# Designing a minibinder against an R3H domain-containing protein

The target is an R3H domain-containing protein from unclassified Candidatus Bipolaricaulota.

Target sequence: MDPKLLELGKGFLTELLRLAGEALTVEGYWEEDGLYLNLVGRPRRLPEEETQFRADLTRLVRLHLQRWVKRPPPVVVDLNGRWAARRRSLVELAREAAQRAMEEKHPIKLDPMPPDERRVIHLALAEFPGVRTYSVGQGPGRRVVIEPLG

Starting binder: MSKKISEKELKDLMEAGMSEDQFDVFIKLIESKDEEDQKALDFFLKLFKEAVEEYKKKKKKKK

Predicted starting complex, target first:
């Protein structure tokens, strides 16, 4: 947990948003698995697709941090805490579905969801005993299947 | 669909206030063949396109 990397990430994002004409402030802190940068306020010019612009901002921050470290830590950019809240909800959903899949001894298909959400499910269950996961379908219909082992 | 920036567009961005840190990231994006980097480049250019347009409007008004 390097405090310089945190300040460098916050500073870069703050100045980028200021030049873009945004009145957002940047909160930042280290989490167990990476740097968390939360945009606070009401966006004016950011694109409508939140998942994509969060990913784009994440990539920009990581490229900036490469100036000081060869392999930057994972970075999450959030807007008003919405992704963090959604992520927690998805982890809970995943664990409940995995338990059901094991108890009922058949696969559980989750509702279709975007790739970043499906990744949360896959990661949440990577170490969950007794199940495996995979995605099926295409585009907006793509979803995670949770399958009991054995 | 990657998009290269012209020398004029780059000069306009620098005059509109792009910092050295932002320029460094921008160069890394232009040099990358990674699809996700190209998406981030498109996003970056979109953010600054409006800033450049506003800078140009102020410049015209002064004339």
């Amino acid at each position: 947990m390097d405090p310089k990397l945190l300040e460098l990430g916050k500073g870069f994002l703050t100045e980028l948003l200021r030049l873009a004409g945004e009145a957002l402030t940047v909160e930042g802190y280290w989490e167990e698995d990476g740097l968390y940068l939360n945009l606070v306020g009401r966006p004016r010019r950011l694109p409508e697709e939140e998942t994509q612009f969060r990913a784009d901002l994440t990539r920009l921050v990581r490229l900036h941090l490469q100036r000081w470290v060869k392999r930057p830590p994972p970075v999450v950019v959030d807007l008003n805490g919405r992704w963090a809240a959604r992520r927690r909800s998805l982890v809970e959903l995943a664990r409940e579905a995995a338990q059901r899949a094991m108890e009922e001894k058949h696969p559980i298909k989750l509702d279709p969801m975007p790739p970043d959400e499906r990744r949360v499910i896959h990661l949440a269950l990577a170490e969950f005993p007794g199940v495996r996961t995979y995605s099926v379908g295409q585009g907006p219909g793509r979803r995670v299947v949770i399958e009991p082992l054995g | 669909m990657s998009k290269k920036i012209s020398e004029k567009e780059l000069k306009d961005l620098m005059e509109a206030g792009m910092s050295e840190d932002q320029f460094d990231v921008f160069i890394k994006l232009i040099e990358s063949k990674d699809e996700e980097d190209q998406k981030a480049l498109d996003f970056f250019l979109k953010l600054f396109k409006e800033a450049v347009e506003e800078y140009k409007k102020k410049k015209k008004k002064k004339k």

All structures and binding outcomes here come from computation, not from measurement.

## The binder's tail and the surface around target L60

Problem: Would the K60A variant be predicted to bind better or worse than the reference (the best design so far, initially the starting binder)?

Solution: Neither; about the same, so the reference stays. Binder position 60, late in helix 3, has no lasting contact with the target as lysine or alanine. Elsewhere, binder Q22 gains a hydrogen bond to the backbone of target E15, and binder K28 stops packing against target L63.

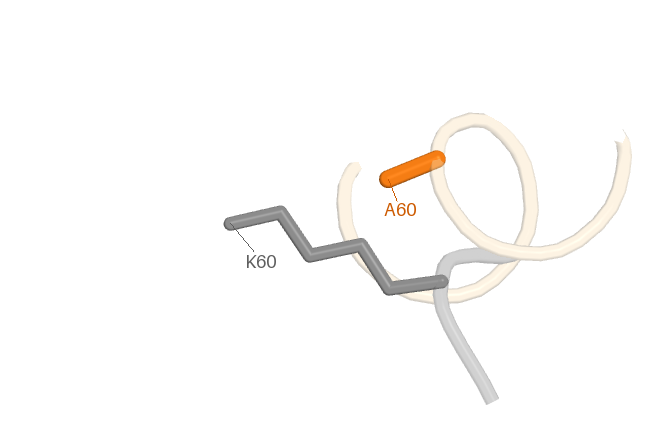
Binder mutation K60A, old side chain gray and new one orange; target residues, blue in close-ups, are too distant to appear here. Each close-up shows one of several predicted models, with close polar atoms joined by dashes; a bond that most other predictions lack is treated as absent in the text.

Problem: Suppose F44Y were present. Would the design be predicted to become a poorer binder?

Solution: Yes, a far poorer one, and it is dropped. Binder F44, in helix 3, rests against target L16 and L60, whereas the variant cannot be placed reliably on the target. Tyrosine adds only a hydroxyl, which is probably costly to bury among leucines.

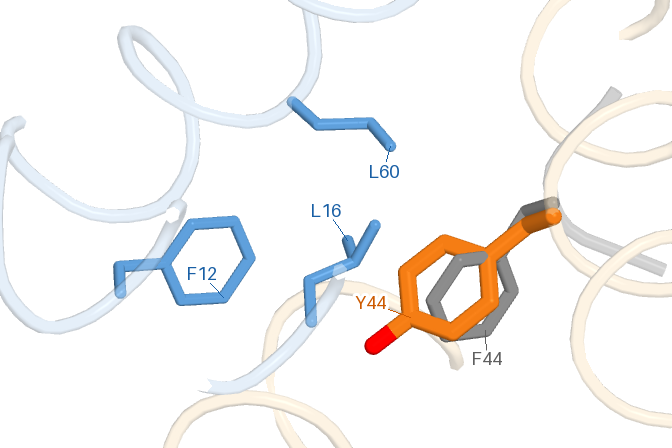
F44Y with target F12, L16 and L60.

Problem: If L29W were made, would you expect a stronger or weaker binder?

Solution: Much weaker in the prediction, so leucine stays. Binder L29, in helix 2, nestles against target L60 and L63; with tryptophan, no dependable complex emerges. Both residues are hydrophobic, which suggests that the double ring is too bulky here.

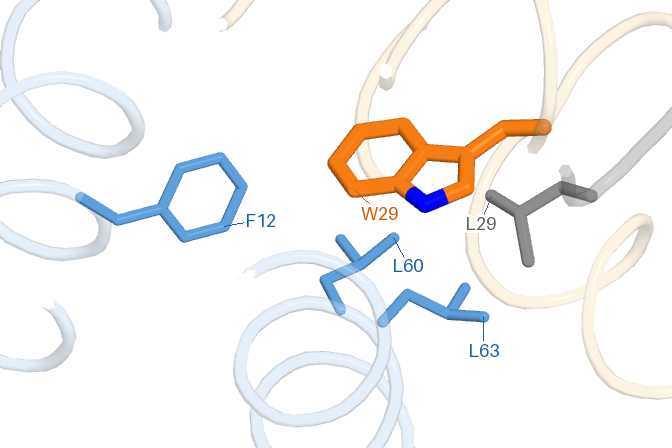
L29W with target F12, L60 and L63.

## The edges at target P47 and R67

Problem: What does K46M do to predicted affinity for the target?

Solution: Raises it, and this variant becomes the reference. Binder K46, in helix 3, has no stable partner on the target, but methionine lies against target P47. A flexible nonpolar chain plausibly suits the proline ring, outweighing a lost contact between binder E36 and target R59.

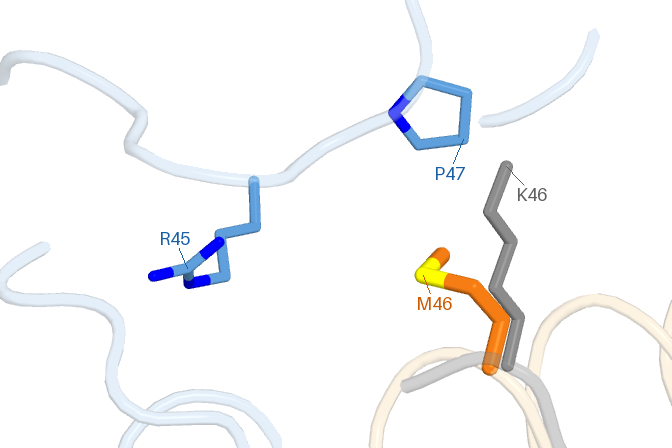
K46M with target R45 and P47.

Problem: Does the D24E variant outperform the reference in modelled binding?

Solution: No, they perform alike, and aspartate stays. Binder D24, in helix 2, only grazes target R67, while the longer glutamate leans against it. The closer contact brings no clear benefit.

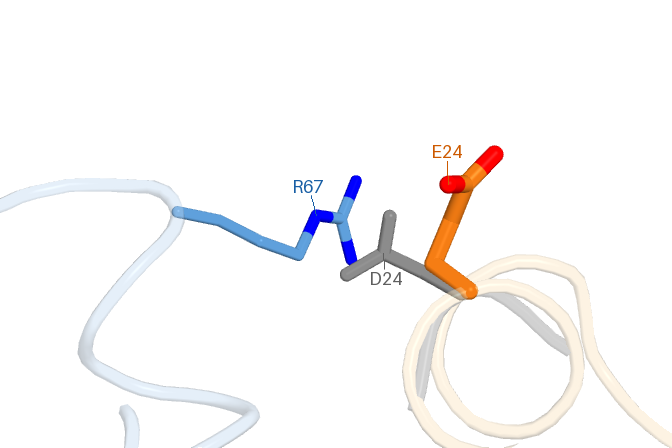
D24E with target R67.

## Around target R59, and the binder's tail

Problem: How is predicted binding affected by A40Y?

Solution: Negatively, by a wide margin, so alanine stays. Binder A40, in helix 3, touches target R59. Tyrosine touches both target D56 and R59, but binder L29 loses contact with target L60. The large ring may wedge apart surfaces that alanine lets sit close.

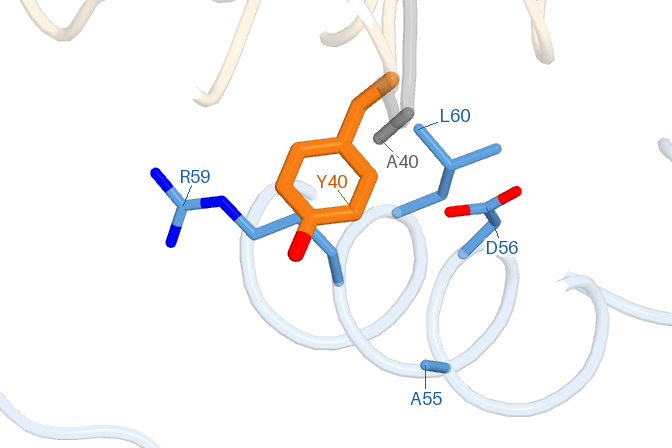
A40Y with target A55, D56, R59 and L60.

Problem: Would the variant with D37H and F44K be expected to bind better or worse than the reference?

Solution: Far worse, and neither helix 3 mutation is kept. In the reference, binder D37 forms a salt bridge with target R59, and binder F44 meets target L16 and L60. The variant has no trustworthy bound arrangement. Removing the negative charge or putting lysine among leucines could each be responsible; their effects cannot be separated.

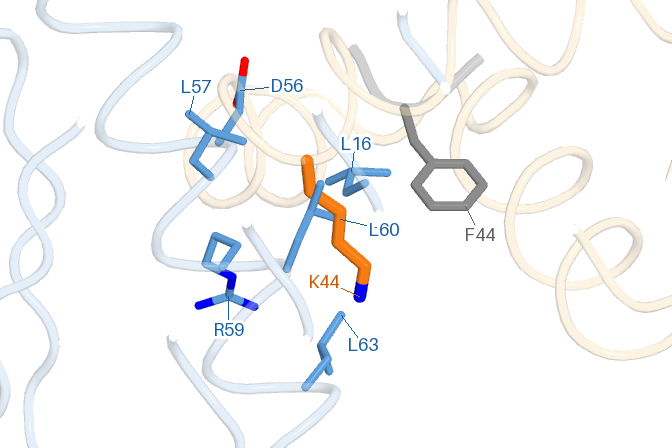
F44K, with the variant superimposed on the earlier design's pose, near target L16, R59 and L60.

Problem: Suppose K63Q were present. Would the modelled binder become a poorer one?

Solution: No, about as good as before, and the reference is unchanged. Binder position 63 ends the chain, where neither lysine nor glutamine holds on to the target.

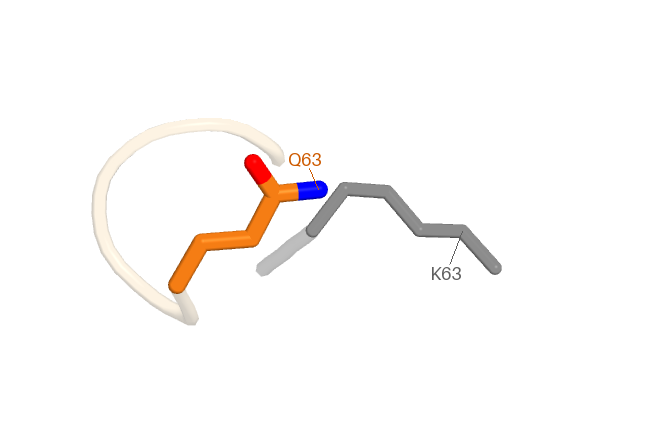
K63Q, with the old binder superimposed on the new pose and no target residue near enough to draw.

## Beside target L63 and L19

Problem: If K28Y were made, would you predict a stronger or weaker binder?

Solution: Weaker, so lysine stays. Binder K28, in helix 2, lies against target L63 and hydrogen-bonds to its backbone. Tyrosine keeps the packing without the bond, and binder L29 loses target L60. These losses apparently outweigh a new salt bridge from binder D24 to target R67 and renewed contact between binder E36 and target R59.

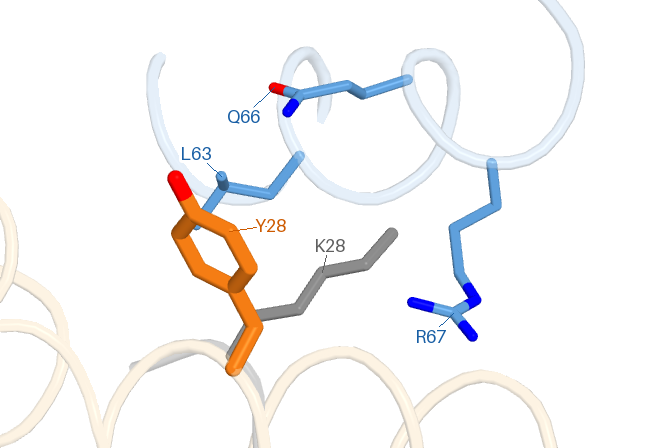
K28Y with target L63, Q66 and R67.

Problem: What does F48I do to computed affinity?

Solution: Leaves it essentially unchanged, and the mutation is not kept. Binder F48, in helix 3, covers target L16 and L19, while isoleucine reaches only L19. Meanwhile, binder Q22 gains a hydrogen bond to the backbone of target E15, and binder E36 meets target R59. A smaller hydrophobic residue seems tolerable here.

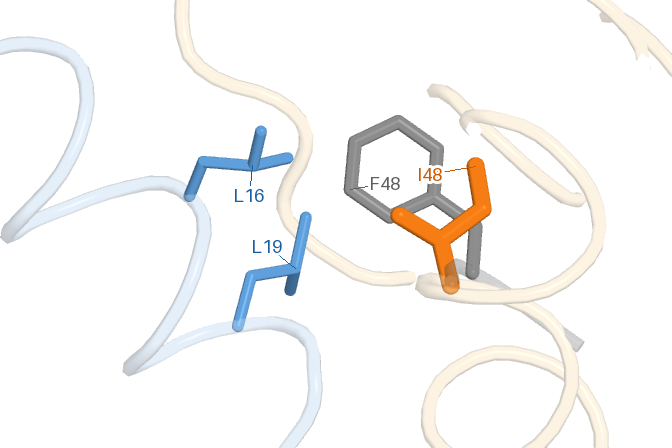
F48I with target L16 and L19.

## Target R45 and the patches at F12 and F53

Problem: Is the E50F variant predicted to outperform the reference at binding?

Solution: Yes, it outperforms, and becomes the reference. Binder E50, in helix 3, lies along target R45 and forms a salt bridge with it. Phenylalanine keeps that packing and adds target A20, while binder E53 takes up a bridge to target R45. The likely advantage is extra nonpolar contact with the arginine still paired.

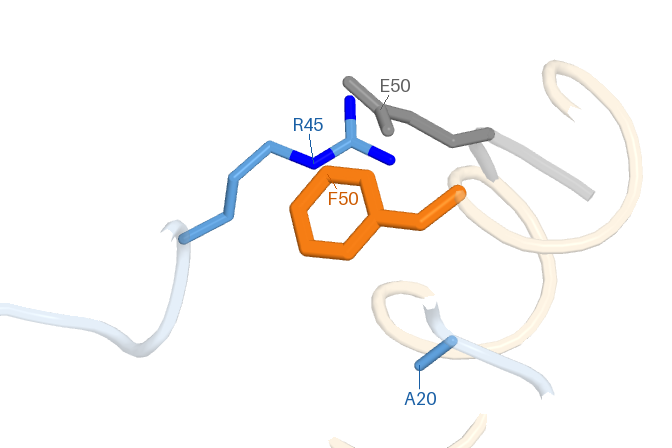
E50F with target A20 and R45.

Problem: How is modelled binding affected by Q22M and F43T together?

Solution: Positively, and both pass into the new reference. Binder Q22, in helix 2, only brushes target F12, E15, L16 and L19, whereas methionine settles onto this mostly hydrophobic patch. Binder F43, in helix 3, contacts target L46, P47, F53, D56, L57 and L60; threonine retains only F53 and D56 but hydrogen-bonds to D56. Packing also lapses between binder K28 and target L63, and between binder F44 and target L16. The methionine's fit, the threonine's bond or both may explain the gain, since neither mutation is tested alone.

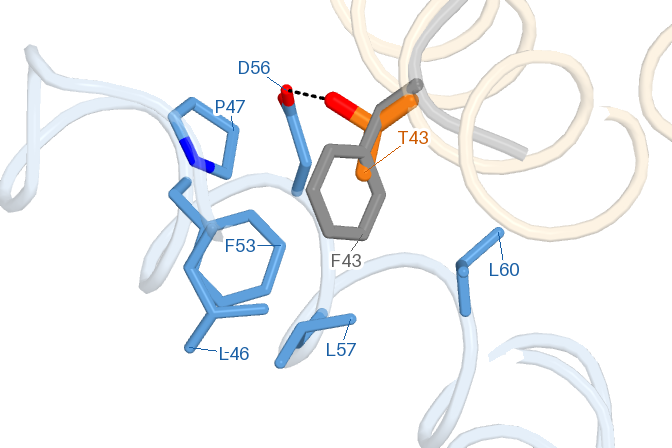
F43T with target L46, P47, F53, D56, L57 and L60.

## Binder helix 2 and its adjoining loop

Problem: Would the K33D variant be predicted to bind better or worse than the reference?

Solution: Neither; about the same, so lysine stays. This binder loop position makes no persistent target contact with either side chain, which probably explains why reversing its charge matters little.

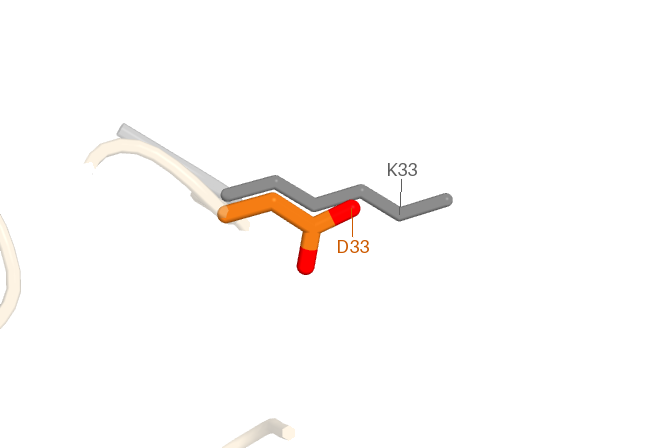
K33D, with no target residue close enough to show.

Problem: Suppose D21N were present. Would you expect a poorer binder?

Solution: No, it is predicted to be about as good, and the reference stands. Binder D21, in helix 2, rests on target H64 and forms a salt bridge with target R67. Asparagine keeps the H64 contact and hydrogen-bonds to R67. Binder E20 gains a salt bridge to that arginine, perhaps making up for the missing charge.

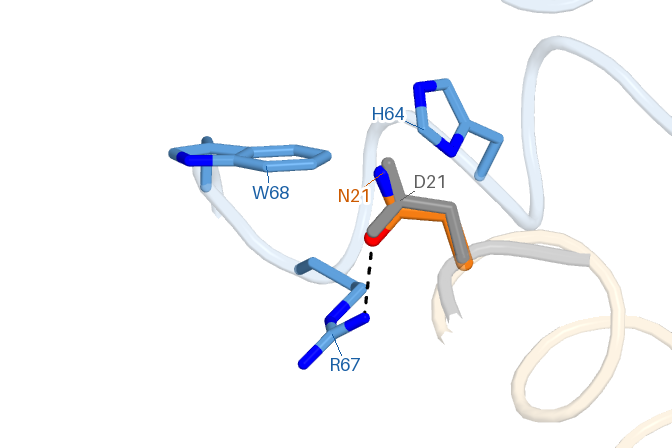
D21N with target H64, R67 and W68.

Problem: If E31A and K63Q were made, would you call the modelled result a stronger or weaker binder?

Solution: Neither; it is comparable to before, and both mutations are set aside. Binder positions 31, in helix 2, and 63, at the tail, lack lasting target contacts before and after. Binder E36 and D37 gain packing against target R59 without evident benefit.

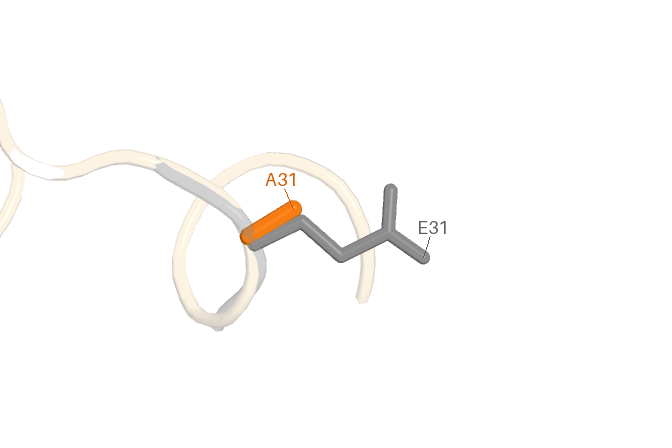
E31A, with no target residue within drawing range.

Problem: What do I30V and K58R do to predicted affinity?

Solution: They leave it about unchanged and are not kept. These conservative mutations, in binder helices 2 and 3 respectively, sit where neither old nor new residues steadily engage the target. Binder E36 again picks up target R59, to little effect.

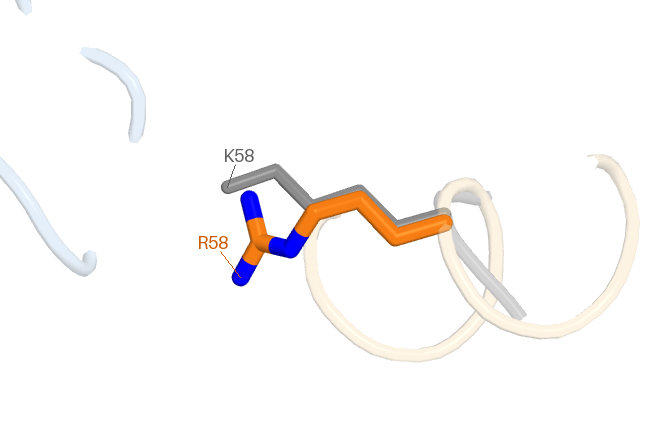
K58R, with no target residue near enough to appear.

Problem: Does the F26L variant outperform the reference in computed binding?

Solution: No, they perform alike, so phenylalanine stays. Neither residue at binder position 26, in helix 2, keeps contact with the target. Other contacts shift and may offset one another: binder F44 gains target F12 and L16, and binder E36 gains target R59, while binder L29 loses target L60 and binder F48 loses target L19.

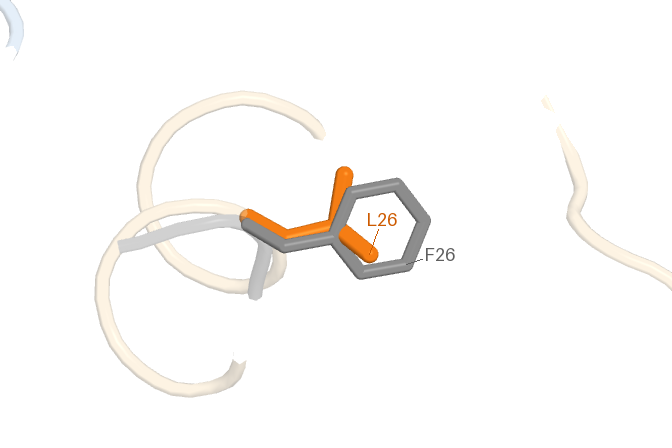
F26L, with no target residue close enough to draw.

## The whole interface

The best design carries Q22M, F43T, K46M and E50F. It is predicted to bind far better than the starting binder, and its interface is modelled with confidence.

Final binder: MSKKISEKELKDLMEAGMSEDMFDVFIKLIESKDEEDQKALDTFLMLFKFAVEEYKKKKKKKK

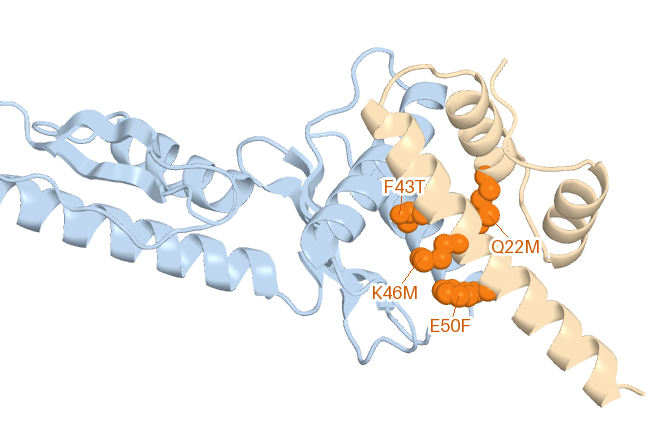
The final complex, target pale blue and binder pale orange, with side chains that differ from the start as orange spheres.

The predictions favor a closely fitted hydrophobic center, with binder V25, L29, F44, L47 and F48 covering the target surface formed by F12, L16, L19, A20, L60 and L63. Leucine suits binder position 29 and phenylalanine suits 44, while 48 also accepts isoleucine. Binder position 40, facing target D56 and R59, appears to need a small side chain.

Toward the edge, they favor added nonpolar contact: methionine at binder position 46 against target P47, and phenylalanine at 50 against target A20 and R45. Binder M22, on the patch around target L16, and binder T43, bonded to target D56, are supported only as a pair.

The favored design also gives the target's arginines acidic partners: binder D34 and D37 for target R59, binder E53 and E54 for the target's R44 and R45 loop, and binder D21 for target R67, although asparagine does about as well there. Lysine is preferred to tyrosine at binder position 28, probably for its hydrogen bond to the backbone of target L63.

The predictions argue against bulky rings at binder positions 29 and 40, and against a hydroxyl, or probably a charge, at 44. They offer little reward for mutations that stay out of reach of the target, such as those in the binder's tail.